The starting design was a 124-residue nanobody modelled against RelE, the mRNA-degrading endonuclease of a RelBE toxin-antitoxin system from Actinomycetospora. All structures and binding effects described here were inferred by computation, and none was measured.

Target sequence: MYRVETVGEDIDAAIDALPRDFVPAFDDLRSSLQEAPWDIGRPYVASNPRGSRTATFGPEGRGLVLYVVQERERVVALWQVTVAPI

Starting nanobody: DVQLVESGGGLVQPGGSLRLSCAASGRTSSIYVMGWFRQAPGKEREFIGAIDTIFGDTYYAVSEKGRFTISRDNSKNTLYLQMNSLRPEDTAVYYCAALKVFTFSSDPSDYDYWGQGTLVTVSS

Co-folded model of the target and the binder:
Amino acid sequence: MYRVETVGEDIDAAIDALPRDFVPAFDDLRSSLQEAPWDIGRPYVASNPRGSRTATFGPEGRGLVLYVVQERERVVALWQVTVAPI
Amino acid sequence: DVQLVESGGGLVQPGGSLRLSCAASGRTSSIYVMGWFRQAPGKEREFIGAIDTIFGDTYYAVSEKGRFTISRDNSKNTLYLQMNSLRPEDTAVYYCAALKVFTFSSDPSDYDYWGQGTLVTVSS
């Protein structure tokens, strides 16, 4: 199991500000990241598969996270969480 | 869905500058990465760089150091390529391309949408 952590208070605030219809999907994504973070999402840079990763969540895939898997620490660090505009 | 239209190409002297634009229209909410490629006569399409439409981060080809800058105007769905210190070997058709997946790629076969291209000629 990995721990999912944010990199700062502004990311905590972004999570707290998620629209209602994105909250259950974010919770599901967090659980998936805790279990198998390398099987979720895709590399942010295709040629750097050990680097940062992106994943989508929620209605129309508009929820977006940028994260890094710190394998030695067993931590998934959330660098960005946002909902893309329509 | 998505239509990409490049503009700003033309004839420029060596050492000059030029700014290309790419206007995106249609279902642009599904586009997470936009990029620039170029193709010189007799050569394969070459990746220049890309920008993500969400966080605004850029990713450049290793060979493109310091002369070209990619930017985007979020309010207008317009991608830009600023080209400085132009050389004759920069003569090519420049293409705008877009990706529906949120991953930077330098492989033209990964891109979902392409513009028609705009010709840049660098000559005396």

Numbering runs sequentially along each chain and follows no antibody scheme. The nanobody's CDR3 lay along the target loop from Arg42 to Ser47, with binder Phe104 pairing backbone to backbone with target Tyr44 and Ala46. Nearby, binder Phe102 rested against target Tyr44 and the strand residues Thr54 and Leu64. From CDR2, Asp52 and Asp57 hydrogen bonded to that same tyrosine, while Ile54 and Phe55 lay over the target's strands. From CDR1, Tyr32 reached target Gly61 and Leu64. This design was the first running best.

Round 1 tested F102Q, which was predicted to destabilize the complex severely. The phenylalanine in CDR3 had pressed its ring against target Tyr44, Thr54 and Leu64 while its backbone hydrogen bonded to Thr54. With glutamine, the nanobody could not be placed reliably. A polar amide is costly to strip of water, and this largely nonpolar patch probably offered little in return.

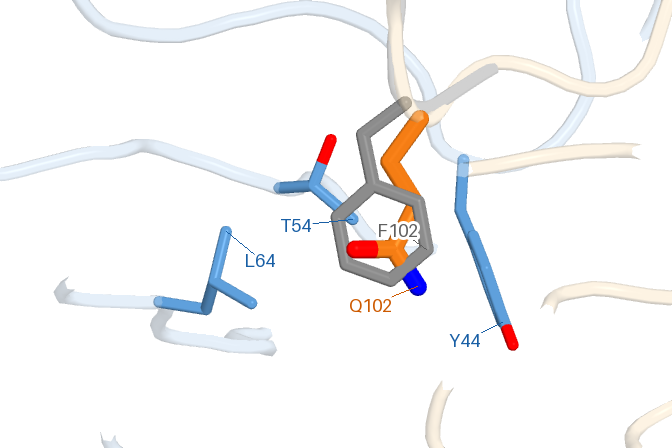
F102Q laid onto the earlier pose, with the old side chain in gray, the new one in orange, and target Tyr44, Thr54 and Leu64 in blue. These views use one predicted model apiece and draw its polar contacts as dashes; the text goes by what most predictions agree on, which may be fewer bonds.

In round 2, S105T left the predicted stability essentially unchanged. Serine at this CDR3 position only grazed target Ala46, and threonine did the same, so the added methyl group seemed to have little to act on. The replacement was not kept.

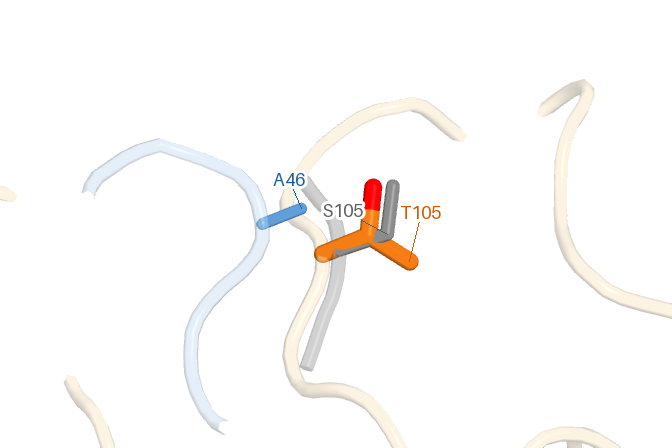
S105T beside target Ala46.

Round 3 combined F55Y+D57Y+Y59M in CDR2, giving a nanobody far less likely to bind, by the model. Binder Phe55 had lain against target Leu66 and Gln80, and binder Asp57 had hydrogen bonded to target Tyr44. Binder Tyr59 had covered target Val45 and bonded to Ser47. No dependable pose emerged for the variant. Crowding or lost hydrogen bonds could have been responsible, but the effect could not be assigned to any one replacement.

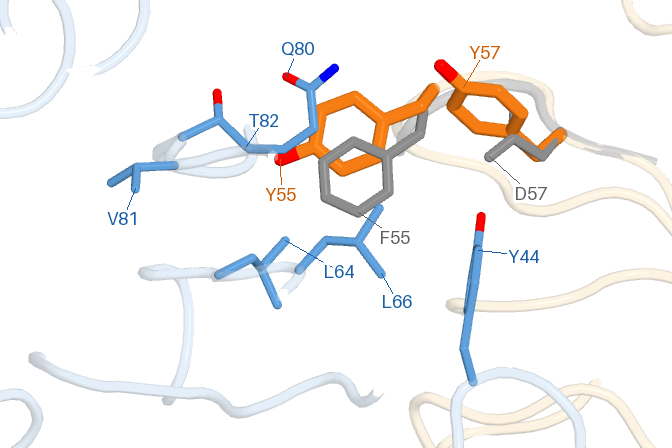
D57Y and F55Y overlaid on the earlier pose, near target Tyr44, Leu66, Gln80 and Thr82.

With T103M in round 4, the model found binding about as likely as before. The CDR3 threonine had hydrogen bonded to the backbone of target Pro43 and touched Ala46. Methionine gave up that bond, stayed on Ala46 and stretched to target Arg42. The wider packing apparently offset the polar loss, and the starting design remained the running best.

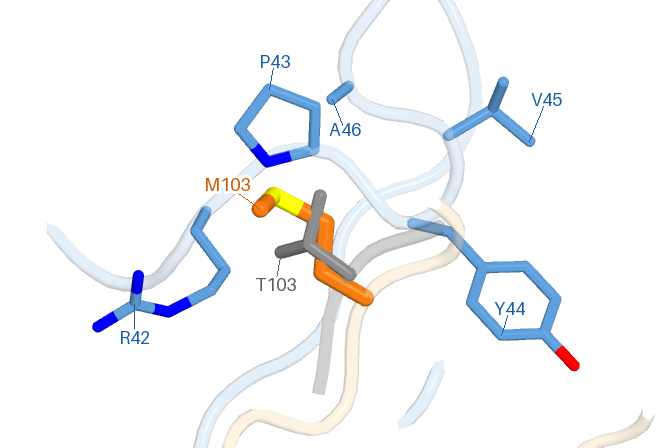
T103M along the target loop from Arg42 to Ala46.

Round 5 introduced Y32S, and a large destabilization was predicted. The CDR1 tyrosine had leaned on target Leu64 and hydrogen bonded to the backbone of Gly61. The variant had no trustworthy placement. Serine retains a hydroxyl but has neither the ring nor the reach, so it probably could not stand in for either contact.

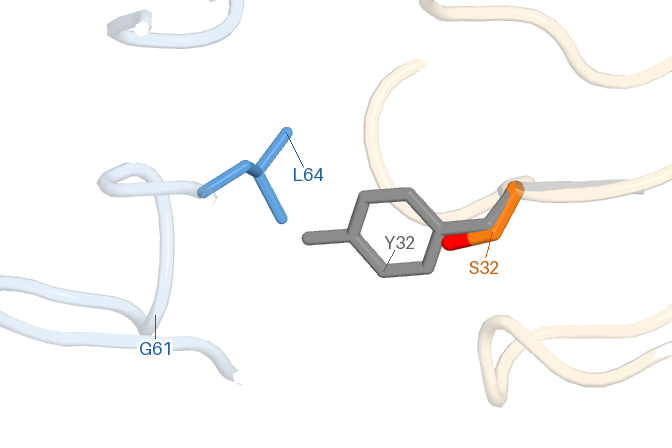
Y32S superimposed on the earlier pose, with target Gly61 and Leu64.

I54Y, in round 6, made the nanobody much less likely to bind in the model. Binder Ile54 in CDR2 had sat against target Leu64 and Ala84, an aliphatic side chain on an aliphatic surface. The variant's pose was too uncertain to read contacts from. A longer, rigid ring with a polar tip may not have fitted the same space.

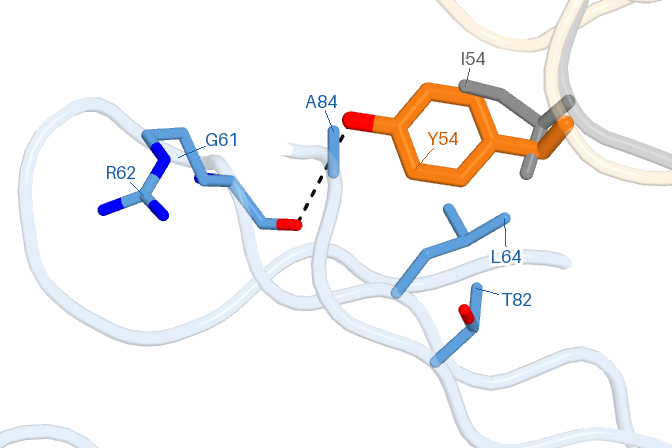
I54Y near target Leu64, Thr82 and Ala84.

Round 7 tried D52Y, which was computed to destabilize the complex greatly. The short CDR2 aspartate had both touched target Tyr44 and hydrogen bonded to it. With tyrosine there, no convincing arrangement was found. The replacement removed a compact hydrogen bond acceptor and plausibly crowded a target ring already surrounded by binder side chains.

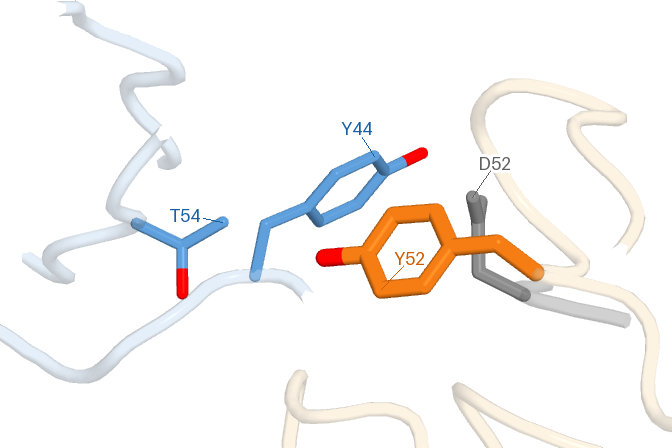
D52Y with target Tyr44 and Thr54.

Round 8 brought S105R, and the model judged binding less likely. Arginine lay against target Ala46 more fully than serine had, yet elsewhere binder Tyr32 lost its contact with target Leu64. Since threonine had been tolerated here, the long, charged side chain may have shifted how the nanobody sat, making a local gain at a cost across the interface.

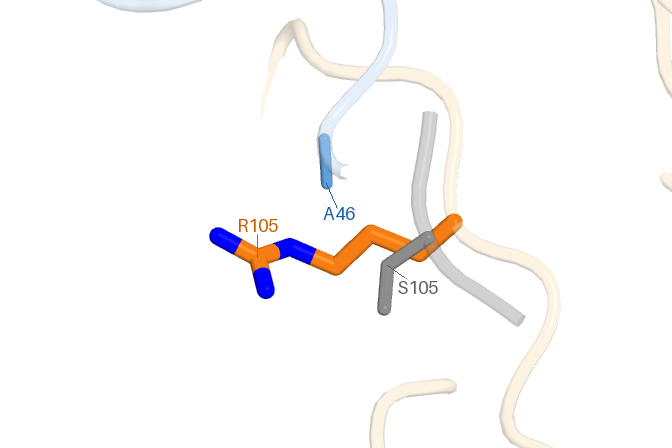
S105R next to target Ala46.

For F102R in round 9, the prediction was a far less stable complex. The ring that had met target Tyr44, Thr54 and Leu64 was gone, and the model settled on no reliable pose. Together with the glutamine result, this suggested that the site disfavored polar and charged groups, even on a long side chain.

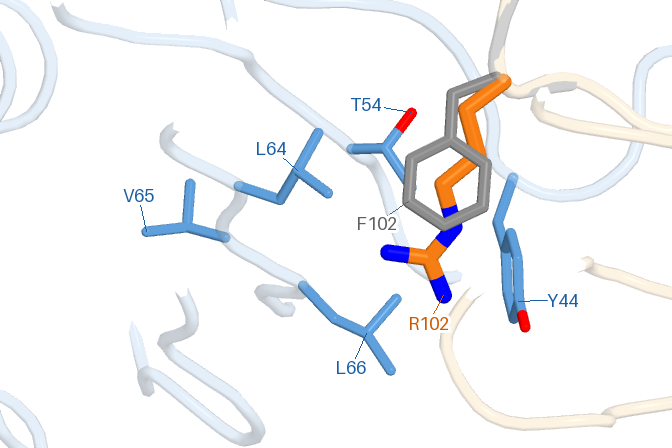
F102R laid over the earlier pose, among target Tyr44, Thr54, Leu64 and Leu66.

Round 10 joined S29F+Y59I+V101E, with no appreciable change in the modelled likelihood of binding. In CDR1, Ser29 had only brushed target Pro85 and Ile86, whereas phenylalanine rested on Ile86. In CDR3, glutamate preserved the valine's contact with target Arg42 and added a salt bridge to it. In CDR2, isoleucine lost the tyrosine's hold on target Val45 and Ser47. Gains and losses may have cancelled, though none was tested separately. The running best was still the starting design.

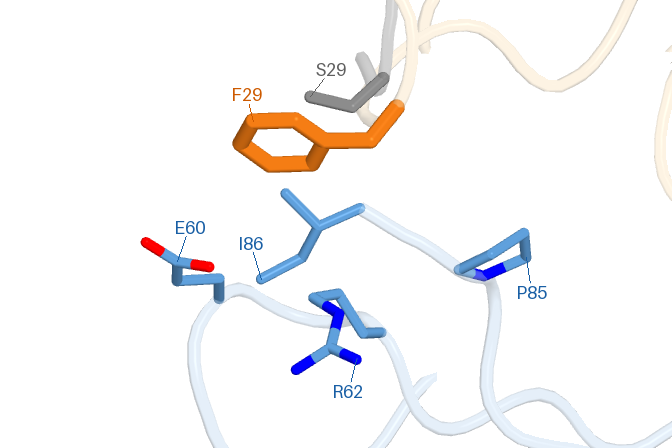
S29F with target Glu60, Arg62, Pro85 and Ile86.

Round 11 combined F102W+T103M+S105T in CDR3 and was predicted to stabilize the complex. Tryptophan kept the phenylalanine's contacts, including the backbone bond to target Thr54, and extended to target Leu66. Methionine lay on target Ala46 without the bond to Pro43, and binder Thr105 only skimmed Ala46. Elsewhere, binder Ser29 settled onto target Ile86 and binder Tyr32 onto target Ala84, while binder Phe55 lost target Leu66.

T103M and S105T had each been neutral alone, but F102W had no separate test, so the gain belonged to the combination. All three replacements were carried forward as the running best.

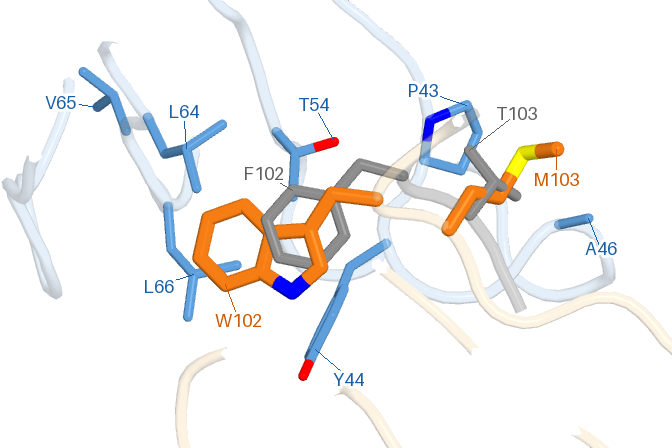
F102W and T103M with target Pro43, Tyr44, Ala46, Thr54, Leu64 and Leu66.

In round 12, F104Y made binding less likely than for the new running best, by the model. Tyrosine reproduced the CDR3 phenylalanine's backbone bonds to target Tyr44 and Ala46 and its packing against Tyr44 and Val45. The losses appeared in CDR2, where Asp57 no longer hydrogen bonded to target Tyr44, nor Tyr59 to target Ser47. The extra hydroxyl may have disturbed this neighboring polar network, and phenylalanine was retained.

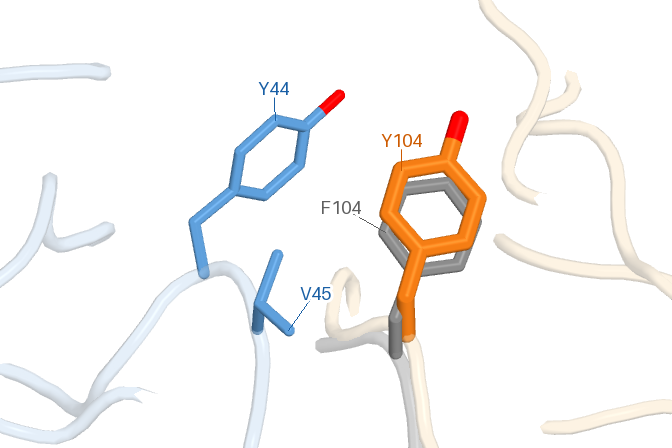
F104Y against target Tyr44 and Val45.

Round 13 was the reversal M103T, which the model expected to destabilize the complex. Threonine regained its hydrogen bond to the backbone of target Pro43 and, like methionine, touched Ala46, so the contacts did not explain the result. Methionine stayed. It had been neutral in the starting design but was preferred here, suggesting that its value depended on its neighbors.

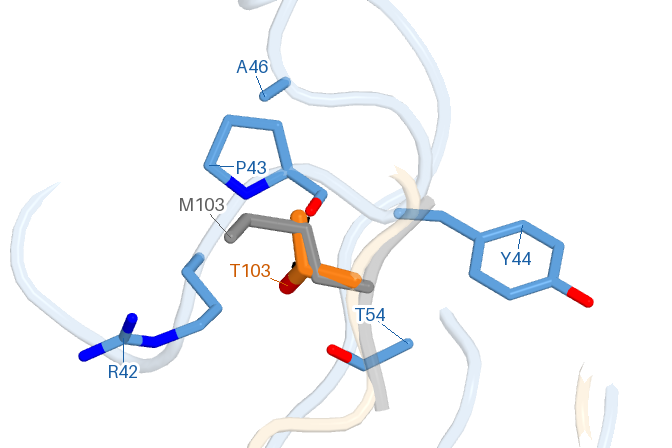
M103T near target Arg42, Pro43 and Ala46.

S29R+F55L+T105V followed in round 14 and sharply lowered the modelled likelihood of binding. In the running best, binder Ser29 had touched target Ile86, binder Phe55 had covered target Gln80 and Thr82, and binder Thr105 had hardly reached target Ala46. The variant could not be positioned with any certainty. Losing the aromatic ring over the strands was one possible cause, but the other replacements could equally have contributed.

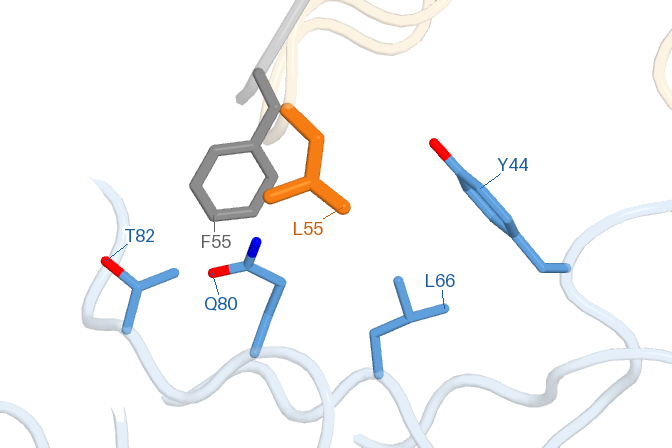
F55L set onto the earlier pose, with target Tyr44, Leu66, Gln80 and Thr82.

Round 15 tested Y32I, and a less stable complex was predicted. The CDR1 tyrosine had been lying on target Leu64 and Ala84, whereas isoleucine made no lasting contact with the target. Neither a small polar residue nor a branched hydrophobic one had substituted for it, which pointed to a need for the ring's reach.

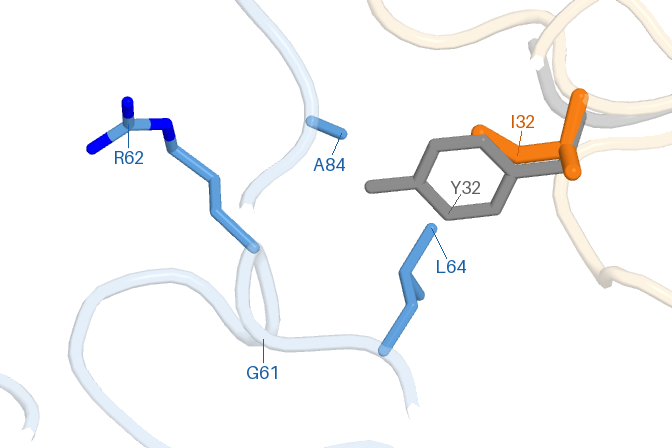
Y32I with target Gly61, Arg62, Leu64 and Ala84.

W102L, in round 16, made the nanobody more likely to bind, by the model. Leucine held on to target Tyr44, Thr54 and Leu64 and kept the backbone bond to Thr54, giving up Leu66. In CDR2, Phe55 regained target Leu66, and Asp52 and Asp57 closed against target Tyr44. Binder position 102 therefore seemed to need hydrophobic character more than aromaticity, and the smaller side chain may have let CDR2 draw closer. This variant became the running best.

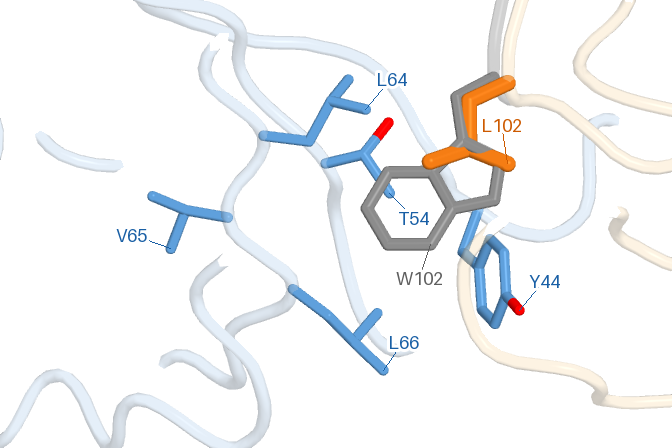
W102L among target Tyr44, Thr54, Leu64 and Leu66.

Round 17 introduced F55W, which was predicted to stabilize the complex. The CDR2 phenylalanine had been touching target Leu64, Leu66, Gln80 and Thr82. Tryptophan kept these, spread to target Tyr44 and Thr54, and hydrogen bonded to Thr82. Binder Ile54 also gained contact with target Thr82, while binder Asp52 stopped packing against target Tyr44 but remained hydrogen bonded to it. An indole offers a broad face and an NH donor, which plausibly suited this mix of leucines and polar side chains. The replacement was kept.

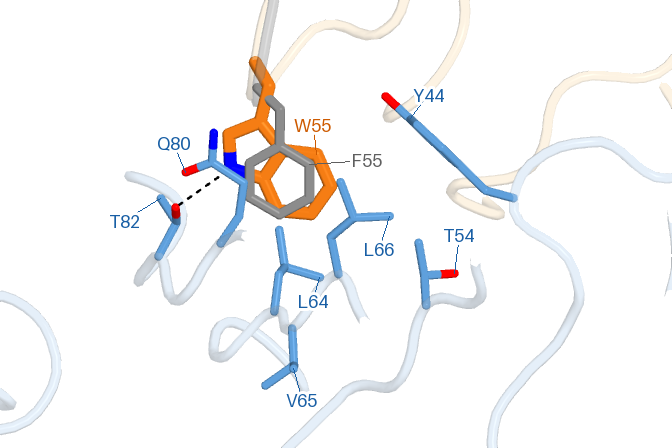
F55W with target Tyr44, Thr54, Leu64, Leu66, Gln80 and Thr82.

The best design overall came from round 17 and carried F55W+F102L+T103M+S105T relative to the start. By the model, it was far more likely to bind than the starting nanobody, and its interface was predicted with confidence.

Final nanobody: DVQLVESGGGLVQPGGSLRLSCAASGRTSSIYVMGWFRQAPGKEREFIGAIDTIWGDTYYAVSEKGRFTISRDNSKNTLYLQMNSLRPEDTAVYYCAALKVLMFTSDPSDYDYWGQGTLVTVSS

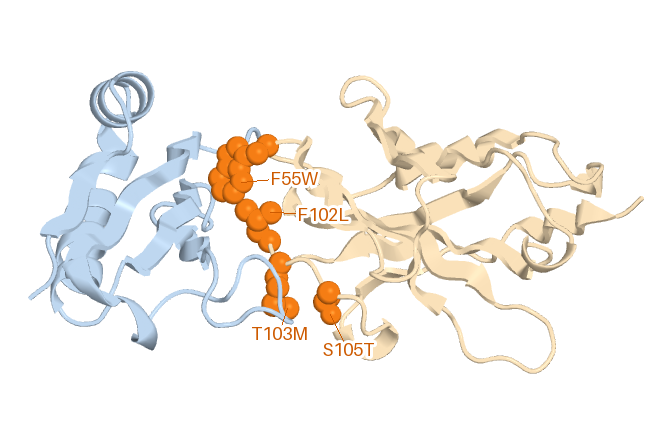
The whole final complex, with the target in pale blue, the binder in pale orange, and the side chains that differ from the start as orange spheres.

Against this target, the predictions favored hydrophobic coverage of Tyr44 and the adjoining strand surface at Thr54, Leu64 and Leu66, shared between binder positions 55 and 102. The preferred pairing was tryptophan at 55, which also bonded to target Thr82, with leucine at 102. Because both reached the same patch, their sizes are probably best chosen together.

Around that core, the favored binder kept Tyr32 and an aliphatic Ile54 on target Leu64, and the short acceptors Asp52 and Asp57 on target Tyr44. Along the target loop, it used Phe104 for backbone pairing and packing, and Met103 for contact with target Arg42 and Ala46. Binder Tyr59 met target Val45 and Ser47, although neither it nor Asp57 was tested alone. Binder position 105 was peripheral and accepted serine or threonine.

On the binder, the predictions disfavored polar or charged side chains at 102, shorter ones at 32, tyrosine at 52, 54 or 104, and arginine at 105. They also favored judging each replacement across the whole interface, since one that kept or added contacts locally could still cost contacts in another loop.